# Fitting a Nanobody to the Surface of ZapE, Change by Change

The target is ZapE, a bacterial cell division protein, here from Micrococcaceae. The binder is a nanobody, a single antibody domain that reaches its target mainly through three loops, CDR1, CDR2 and CDR3. The surface it covers is largely greasy and aromatic, with charged residues around it. Such a surface rewards nonpolar side chains that fit, and polar ones where they find a partner.

Every structure and every outcome below was computed, not measured, so whether any of these designs really binds is unknown.

Target sequence: MDREPEPPVLRHGRVIVPGTARQLAVYGLFPPSPIQHRELQGANRIFRAKASEPELLWISFDELCAADASAGDYRGLAAGAELWVIDGVPAPESTDAGRQAEAWERFAEVLRELAAAKVALFVVGARPMDWAAASATAPDAGLRGTFPEIHRLLARLERVKSDEAVAIERVSGS

Starting nanobody: EVQLVESGGGLVQAGGSLRLSCVASGISSGLLLMAWYRQPPGNERDWVATIGPLKTNYADSVKGRFTVSRDNAKNTLYLQMNSLEPEDTATYYCWDLLEDIWGQGTLVTVSS

Predicted structure:
């Protein structure tokens, strides 16, 4: 009996908390200045990216997971850059029912498209992002399915906390 | 599987220059996030520089003397080291931050 292929998952990148400039700088990532902001035409809407270069897309969770965004938008965006930064990702355990649940469904769709396109991904948020734990207390049935899927999609990405990121850096004067 | 191989190390007099190479083989992330580290004899590894898609960062001790570059067509990361000092004596490693893979290192010895 042949095994069916596993759905793709993200293989490269990091989940970073709390997303300080110092943590990001370890990876050569610097929060873009306002002059780097770009409008990107999606299939159905315009997305406001913080940076859009041939190698990098930097965009907020809120902009990416807005109510009118679709899988077709994400597939087109995923083809345009090899590395993404999604910042402003909220704590999943603080999720209210309704519209936030729908935003998480769109986030899962983003992750599926990025995994299929083999995009490297940095997920950045101010508070811990434990989707598996949040699933246990999720306010509706949709999130109880979506959070485990997000966990699976991101399970191979290393999680970076402030103390771990600092331990790598050394400079002169020591 | 990705492998990194450094080369170009050797013995050089203070004030001299060397260029190190780090060649990536296998299927990789395209050298999107790469770093140079060095390990002086008997010491821990120290960060030298990181090159990312937007900017390159350097440790204060090497700013103005060292330059990182990459050639994606050759899957090669370079470290140009100028105005070398005896304190730059170390084994130099490249690191692919996305793959979390280190090279085996290349020794640089700077004599006074």
């Amino acid at each position: 009996m042949d095994r069916e292929p596993e759905p793709p998952v993200l293989r490269h990148g990091r989940v970073i908390v709390p997303g300080t400039a110092r943590q990001l700088a370890v990876y050569g990532l610097f929060p873009p200045s306002p002059i780097q902001h770009r409008e990107l035409q999606g299939a159905n809407r315009i997305f406001r990216a913080k940076a859009s270069e041939p190698e990098l897309l930097w965009i907020s969770f809120d902009e990416l997971c807005a109510a009118d965004a679709s899988a077709g938008d994400y597939r087109g965006l995923a083809a345009g850059a090899e590395l993404w930064v999604i910042d402003g990702v909220p704590a999943p355990e603080s999720t209210d029912a309704g519209r936030q649940a729908e935003a998480w469904e769109r986030f899962a769709e983003v992750l599926r498209e990025l995994a299929a396109a083999k995009v490297a991904l940095f997920v950045v948020g101010a508070r811990p992002m434990d989707w598996a734990a949040a699933s246990a207390t999720a306010p509706d049935a949709g999130l109880r399915g979506t959070f485990p899927e997000i966990h699976r999609l991101l399970a191979r990405l290393e999680r970076v906390k402030s103390d771990e990121a600092v331990a790598i850096e050394r400079v002169s004067g020591s | 599987e990705v492998q990194l191989v450094e080369s170009g190390g050797g013995l050089v007099q203070a004030g001299g220059s060397l260029r190190l190479s780090c060649v990536a083989s296998g299927i990789s992330s395209g050298l999107l996030l790469m770093a140079w580290y060095r390990q002086p004899p008997g010491n821990e590894r120290d960060w030298v520089a990181t090159i990312g898609p937007l900017k390159t960062n350097y440790a204060d001790s090497v700013k103005g003397r060292f330059t990182v570059s990459r050639d994606n067509a050759k899957n090669t990361l370079y470290l140009q080291m100028n105005s070398l000092e005896p304190e730059d004596t170390a084994t130099y490693y490249c690191w692919d931050l996305l793959e979390d893979i280190w090279g085996q290192g290349t020794l640089v010895t700077v004599s006074s």

Residues are numbered sequentially along each chain, not by an antibody scheme. On the target, Tyr27, Phe30, Leu56, Trp58, Leu83 and Phe122 supplied most of the nonpolar surface. His12, Arg14, Glu55 and Glu158 supplied polar or charged groups. Each variant below was compared with the current lead, which at first was the starting nanobody.

## L33F

Leu33, in the binder's CDR1, packed on the target's Tyr27 and Phe122. The change put a larger aromatic ring there. What was modeled in this case was L33F, and it appeared to impair predicted binding, so the starting design stayed the lead. Phe33 could not be placed with confidence. Its rigid ring may have been too bulky for a space that leucine filled.

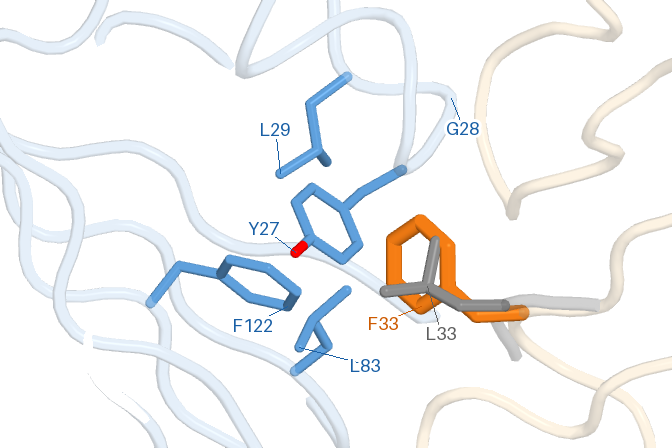
Close-up of L33F near target residues Tyr27, Leu83 and Phe122, with the old side chain gray, the new one orange and the target blue. The close-ups each come from a single predicted structure, whose polar contacts are dashed; the text counts only contacts that most of the models share.

## K55G

Lys55, in CDR2, lay against the target's Phe30. Glycine removed the whole side chain. With K55G introduced, the predicted affinity of the binder for the target rose, and this variant became the current lead. Gly55 made only slight contact with Phe30, but the neighboring Leu54 now packed there, and the backbone of Leu98 gained a hydrogen bond to His12. Perhaps clearing away a long, charged chain let the greasy neighbor settle on the aromatic ring.

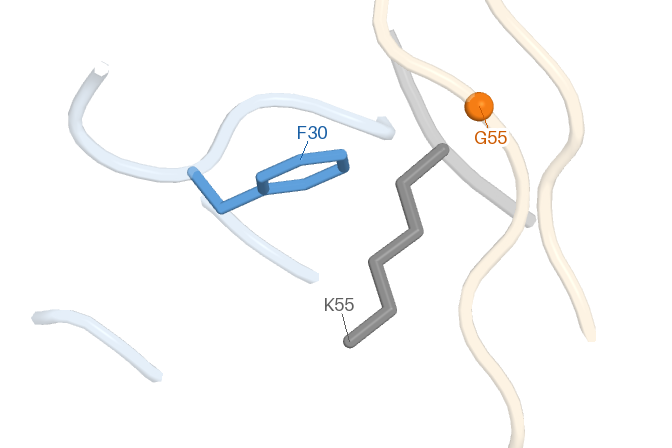
Close-up of K55G beside the target's Phe30.

## D100Y

Asp100, in CDR3, formed a salt bridge with the target's Arg14 but also sat near Glu158, which carries the same negative charge. The predicted binding of the D100Y variant was unchanged relative to the current lead, which was kept. Tyr100 packed on Arg14, hydrogen-bonded to it, and made another hydrogen bond to the backbone of Gly13. These contacts plausibly made up for the lost salt bridge.

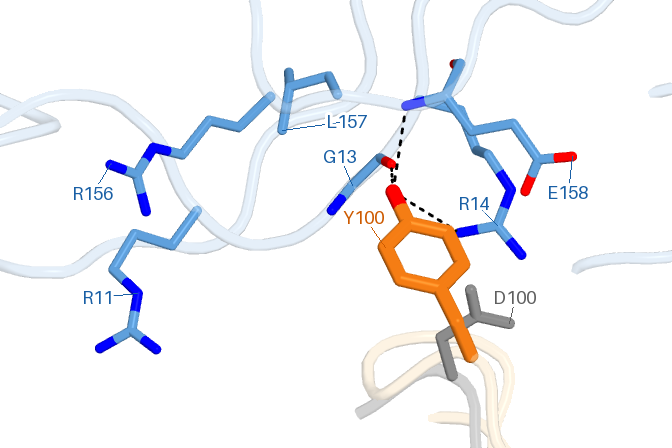
Close-up of D100Y near target residues Gly13, Arg14 and Glu158.

## L97Y

Leu97, in CDR3, packed on the target's Tyr27. Tyrosine offered a larger aromatic ring with a polar tip. L97Y, when placed in the current lead, was predicted to leave binding to the target where it was, and the lead did not change. Tyr97 touched both Val26 and Tyr27 and hydrogen-bonded to the backbone of Val26. Meanwhile Leu54 lost its contact with Phe30, which may have offset the gain.

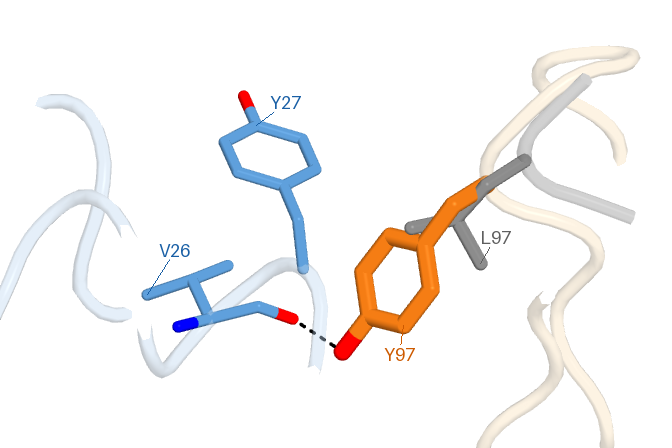
Close-up of L97Y near target residues Val26 and Tyr27.

## L32I + L98V

Leu32, in CDR1, packed on the target's Glu55 and Leu83. Leu98, in CDR3, packed on Ala120 and Phe122, and its backbone hydrogen-bonded to His12. For the L32I + L98V variant, the predicted affinity held steady, so the lead remained in place. Ile32 now packed on Glu82, while Val98 kept only faint contact with His12 and Ala120. Both new residues were still nonpolar, which may be why the pair was tolerated, but their separate effects cannot be told apart.

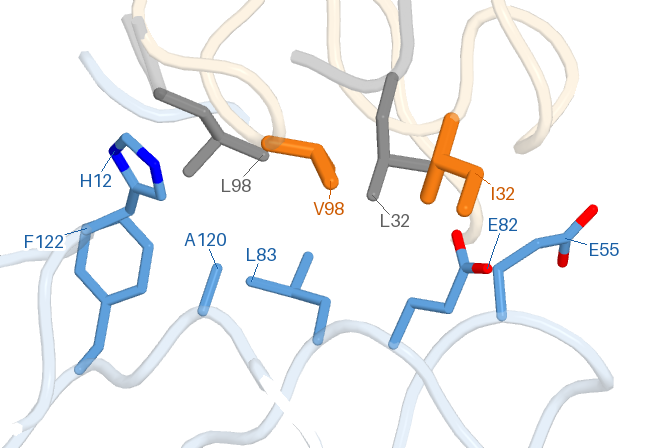
Close-up of L32I and L98V near target residues Glu55, Leu83, Ala120 and Phe122.

## G55R

Gly55, in CDR2, made only slight contact with the target's Phe30. Arginine brought back a long, positively charged chain. What was modeled here was G55R, and it appeared to impair predicted binding; the lead stood. Arg55 had no confident position. Together with the gain predicted for K55G, this suggests that a long, charged side chain suits this spot poorly.

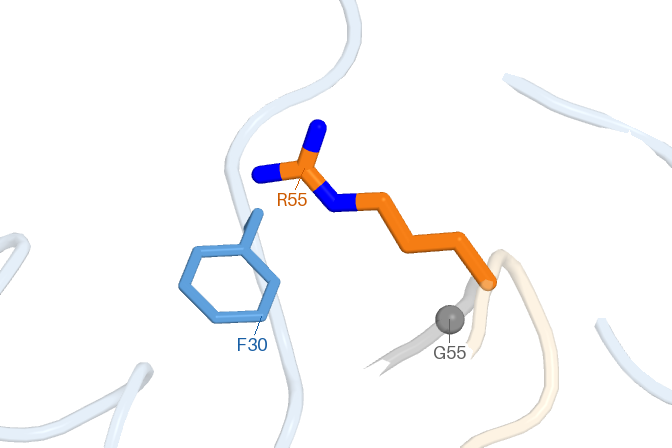
Close-up of G55R beside the target's Phe30.

## S29F

Ser29, in CDR1, had no steady contact with the target. Phenylalanine replaced a small polar side chain with a large aromatic one. With S29F introduced, the predicted affinity of the binder rose by a large margin, and the variant became the current lead. Phe29 packed on the target's His12 and Ala120, and the modeled pose shifted. The new nonpolar contact is a likely reason, though the shift makes its exact share uncertain.

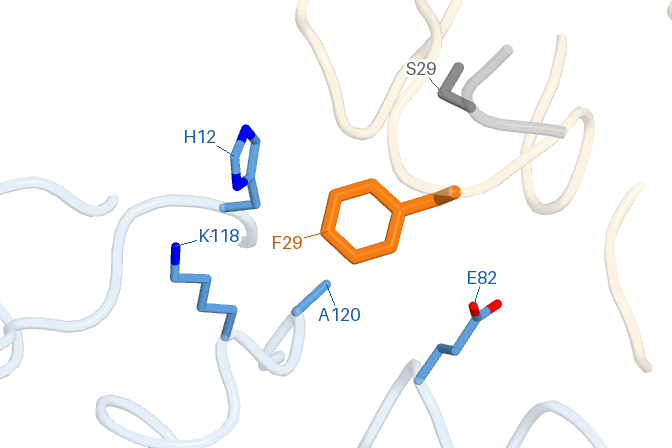
Close-up of S29F near target residues His12 and Ala120.

## F29S + L54Q

This variant returned Phe29, which packed on the target's His12 and Ala120, to serine. It also replaced Leu54, in CDR2, which packed on Phe30, Leu56 and Trp58. Predicted binding was far weaker relative to the current lead, which was retained. Ser29 had no steady contact. Gln54 kept all three of its neighbors and added a hydrogen bond to the backbone of Phe30. The lost aromatic contact at 29 is a plausible cause, but the pair does not isolate it.

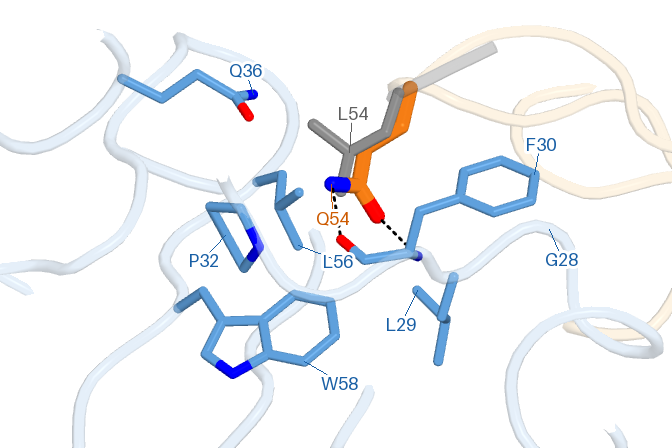
Close-up of L54Q near target residues Phe30, Leu56 and Trp58.

## F29T + N57L

Here Phe29 became threonine, and Asn57, a CDR2 residue that packed on the target's Phe30, became leucine. F29T + N57L, when placed in the current lead, was predicted to shift binding unfavorably, and the lead was unchanged. Thr29 had no steady contact, while Leu57 touched both Ala25 and Phe30. Once more the loss of the ring at 29 may have mattered most, though the two changes came together.

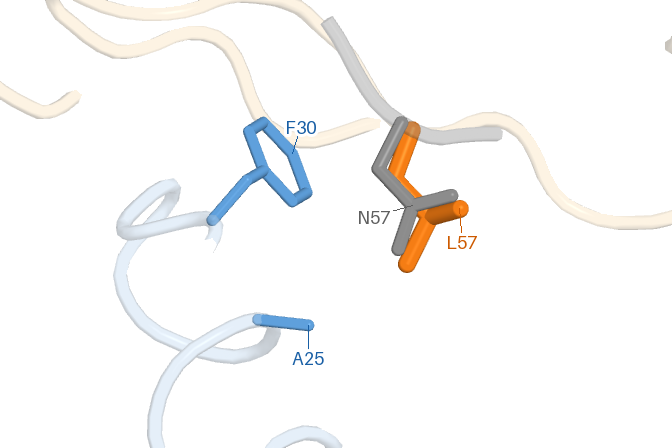
Close-up of N57L near target residues Ala25 and Phe30.

## N57E + L97F

Asn57 packed on the target's Phe30. Leu97 packed on Tyr27, and its backbone hydrogen-bonded to Arg14. For the N57E + L97F variant, the predicted affinity held steady, and the lead carried on. Glu57 touched Ala25 and Phe30. Phe97 kept the backbone bond and packed on Val26 and Tyr27. An aromatic ring at 97 probably suits the nonpolar surface about as well as leucine does.

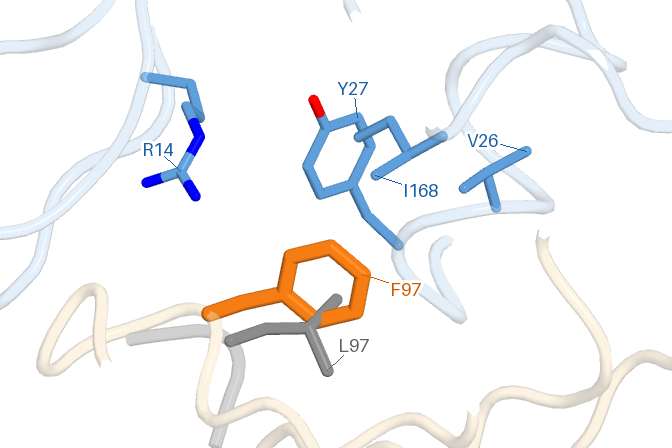
Close-up of L97F near target residues Arg14, Val26 and Tyr27.

## L54T

Leu54 packed on the target's Phe30, Leu56 and Trp58. Threonine is smaller and partly polar. What was modeled was L54T alone, and it appeared to leave predicted binding unaffected, so the lead was not replaced. Thr54 gave up the nonpolar packing but hydrogen-bonded to the backbone of Gly28 and Phe30. One kind of contact may have paid for the other.

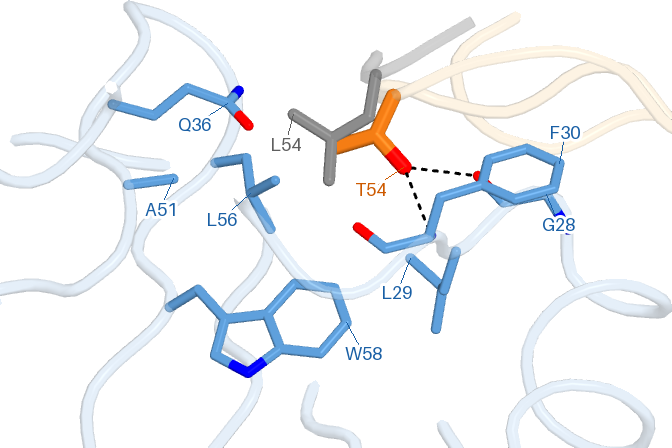
Close-up of L54T near target residues Gly28, Phe30, Leu56 and Trp58.

## L97I + L98F

Leu97 packed on the target's Tyr27, with a backbone hydrogen bond to Arg14, and Leu98 packed on Ala120 and Phe122. With L97I + L98F introduced, the predicted affinity fell by a large margin, and the lead was kept. Ile97 still touched Tyr27 but lost the backbone bond. Phe98 kept its contacts and added Leu83. The contacts do not explain so large a drop, and neither change can be blamed alone.

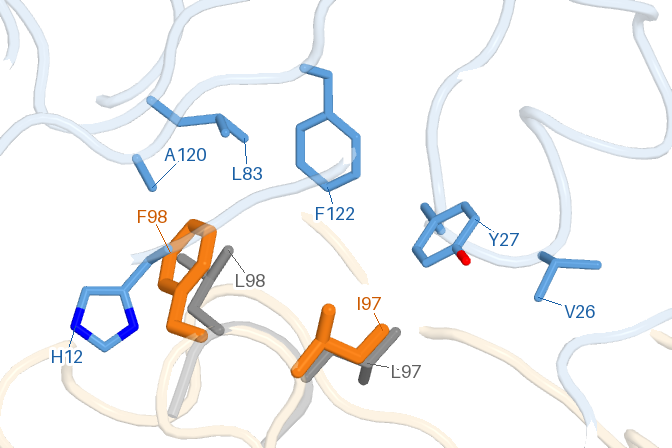
Close-up of L97I and L98F near target residues Tyr27, Leu83, Ala120 and Phe122.

## L32V

Leu32 packed on the target's Glu55 and Leu83. Valine is also nonpolar, but shorter. The predicted binding of the L32V variant was weakened relative to the current lead, which stayed in force. Val32 kept Glu55 but no longer reached Leu83. Lost size is a possible reason, since isoleucine, as large as leucine, had been tolerated here alongside L98V in an earlier lead.

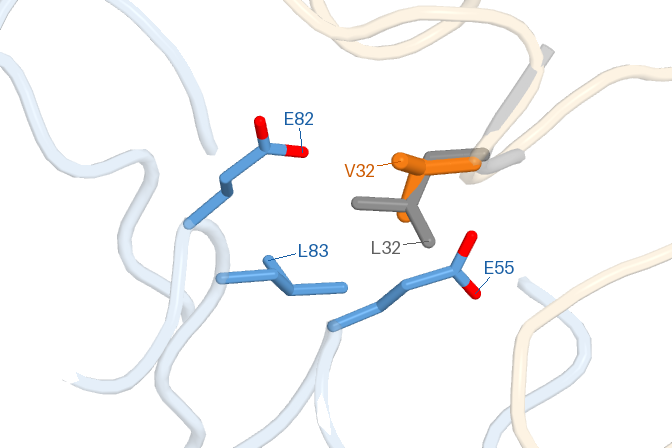
Close-up of L32V near target residues Glu55 and Leu83.

## E99Y

Glu99, in CDR3, hydrogen-bonded to the target's His12. E99Y, when placed in the current lead, was predicted to shift binding unfavorably, and the lead held its place. Tyr99 packed on His12 instead of hydrogen-bonding to it. Losing a negative charge beside histidine, which can carry a positive one, may have contributed.

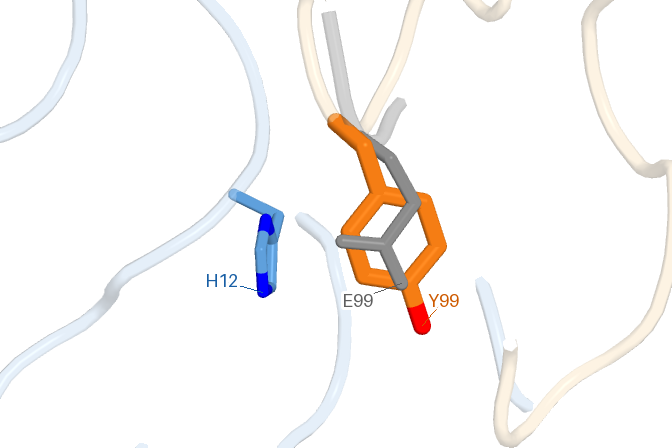
Close-up of E99Y beside the target's His12.

## N57S + D100Y

Asn57 packed on the target's Phe30, while Asp100 now had only its like-charged neighbor Glu158 close by. For the N57S + D100Y variant, the predicted affinity improved, and it became the current lead. Ser57 packed on Ala25 and Phe30 and hydrogen-bonded to the backbone of Ala25. Tyr100 packed on Arg14 and Glu158, with hydrogen bonds to Arg14 and the backbone of Gly13. Relief of the charge clash may have helped, but the credit belongs to the pair.

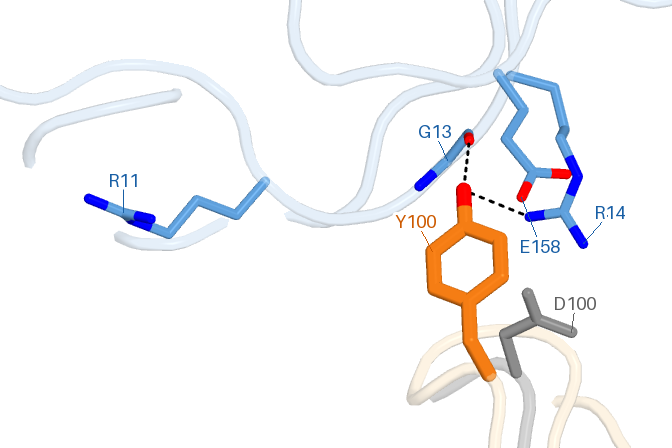
Close-up of D100Y near target residues Gly13, Arg14 and Glu158.

## L54T + L98G

Leu54 packed on the target's Phe30, Leu56 and Trp58. Leu98 packed on Ala120 and Phe122, with a backbone hydrogen bond to His12. What was modeled was L54T + L98G, and it appeared to impair predicted binding severely; the lead survived. Thr54 again hydrogen-bonded to Gly28 and Phe30. Gly98 kept its backbone bond but lost all its packing. Since L54T alone had been level in the previous lead, the missing side chain at 98 is the likelier cause, though not a proven one.

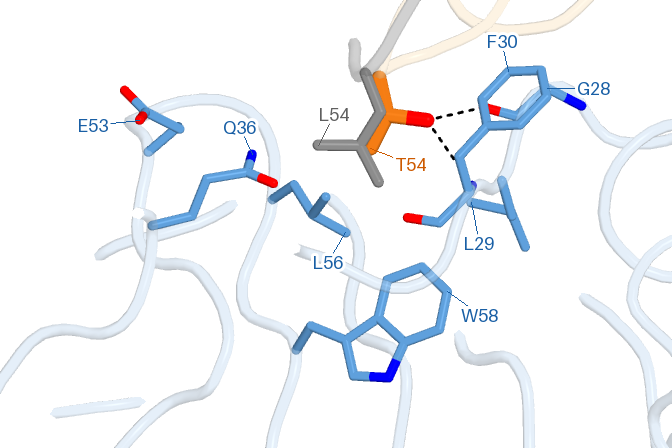
Close-up of L54T near target residues Gly28, Phe30, Leu56 and Trp58.

## L33M

Leu33 packed on the target's Phe122. Methionine is nonpolar too, but longer and more flexible. With L33M introduced, the predicted affinity held steady, and the lead was not replaced. Met33 touched Tyr27, Leu29 and Phe122, while contacts at Thr50, Ser57 and Tyr100 were lost. Those losses may have canceled the gain.

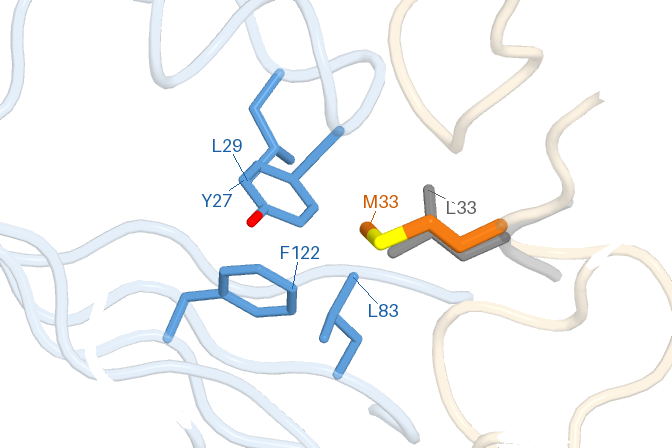
Close-up of L33M near target residues Tyr27, Leu29 and Phe122.

## The final design

The best design overall was the lead set by N57S + D100Y. It differed from the starting nanobody by S29F, K55G, N57S and D100Y, and its predicted binding was far better.

Final nanobody: EVQLVESGGGLVQAGGSLRLSCVASGISFGLLLMAWYRQPPGNERDWVATIGPLGTSYADSVKGRFTVSRDNAKNTLYLQMNSLEPEDTATYYCWDLLEYIWGQGTLVTVSS

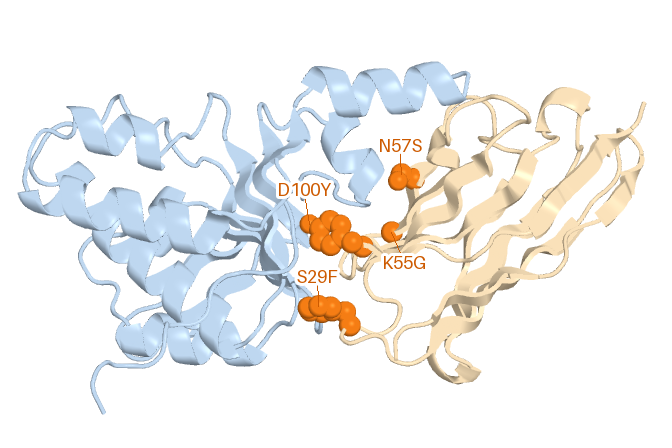
The whole final complex, with the target pale blue, the binder pale orange and the side chains that differ from the start shown as orange spheres.

## What this target wants from a binder

The predictions favor a nonpolar core with selected polar contacts around it. At 29, they favor phenylalanine against His12 and Ala120; both variants that removed it fell, though each carried a second change. At 55, they favor glycine over long, positively charged side chains.

In CDR1, leucine suited 32 better than the shorter valine. Position 33 accepted leucine or methionine but not phenylalanine. In CDR3, position 97 accepted leucine or tyrosine, and phenylalanine in a level pair. At 98, leucine is the safest choice: glycine and phenylalanine each appeared in pairs that fell sharply, so their own effects remain uncertain.

Polar groups need a partner. Thr50 kept a hydrogen bond to the backbone of Val26 in the final design, and threonine at 54 held level alone by bonding to the target's backbone. Glutamate was favored over tyrosine at 99, although its hydrogen bond to His12 was absent from the final design. Serine at 57 and tyrosine at 100 were favored together; tyrosine alone had been level in an earlier lead.

What to avoid, on these predictions, is a long charged chain beside Phe30, an oversized ring at 33, and the loss of the aromatic side chain at 29.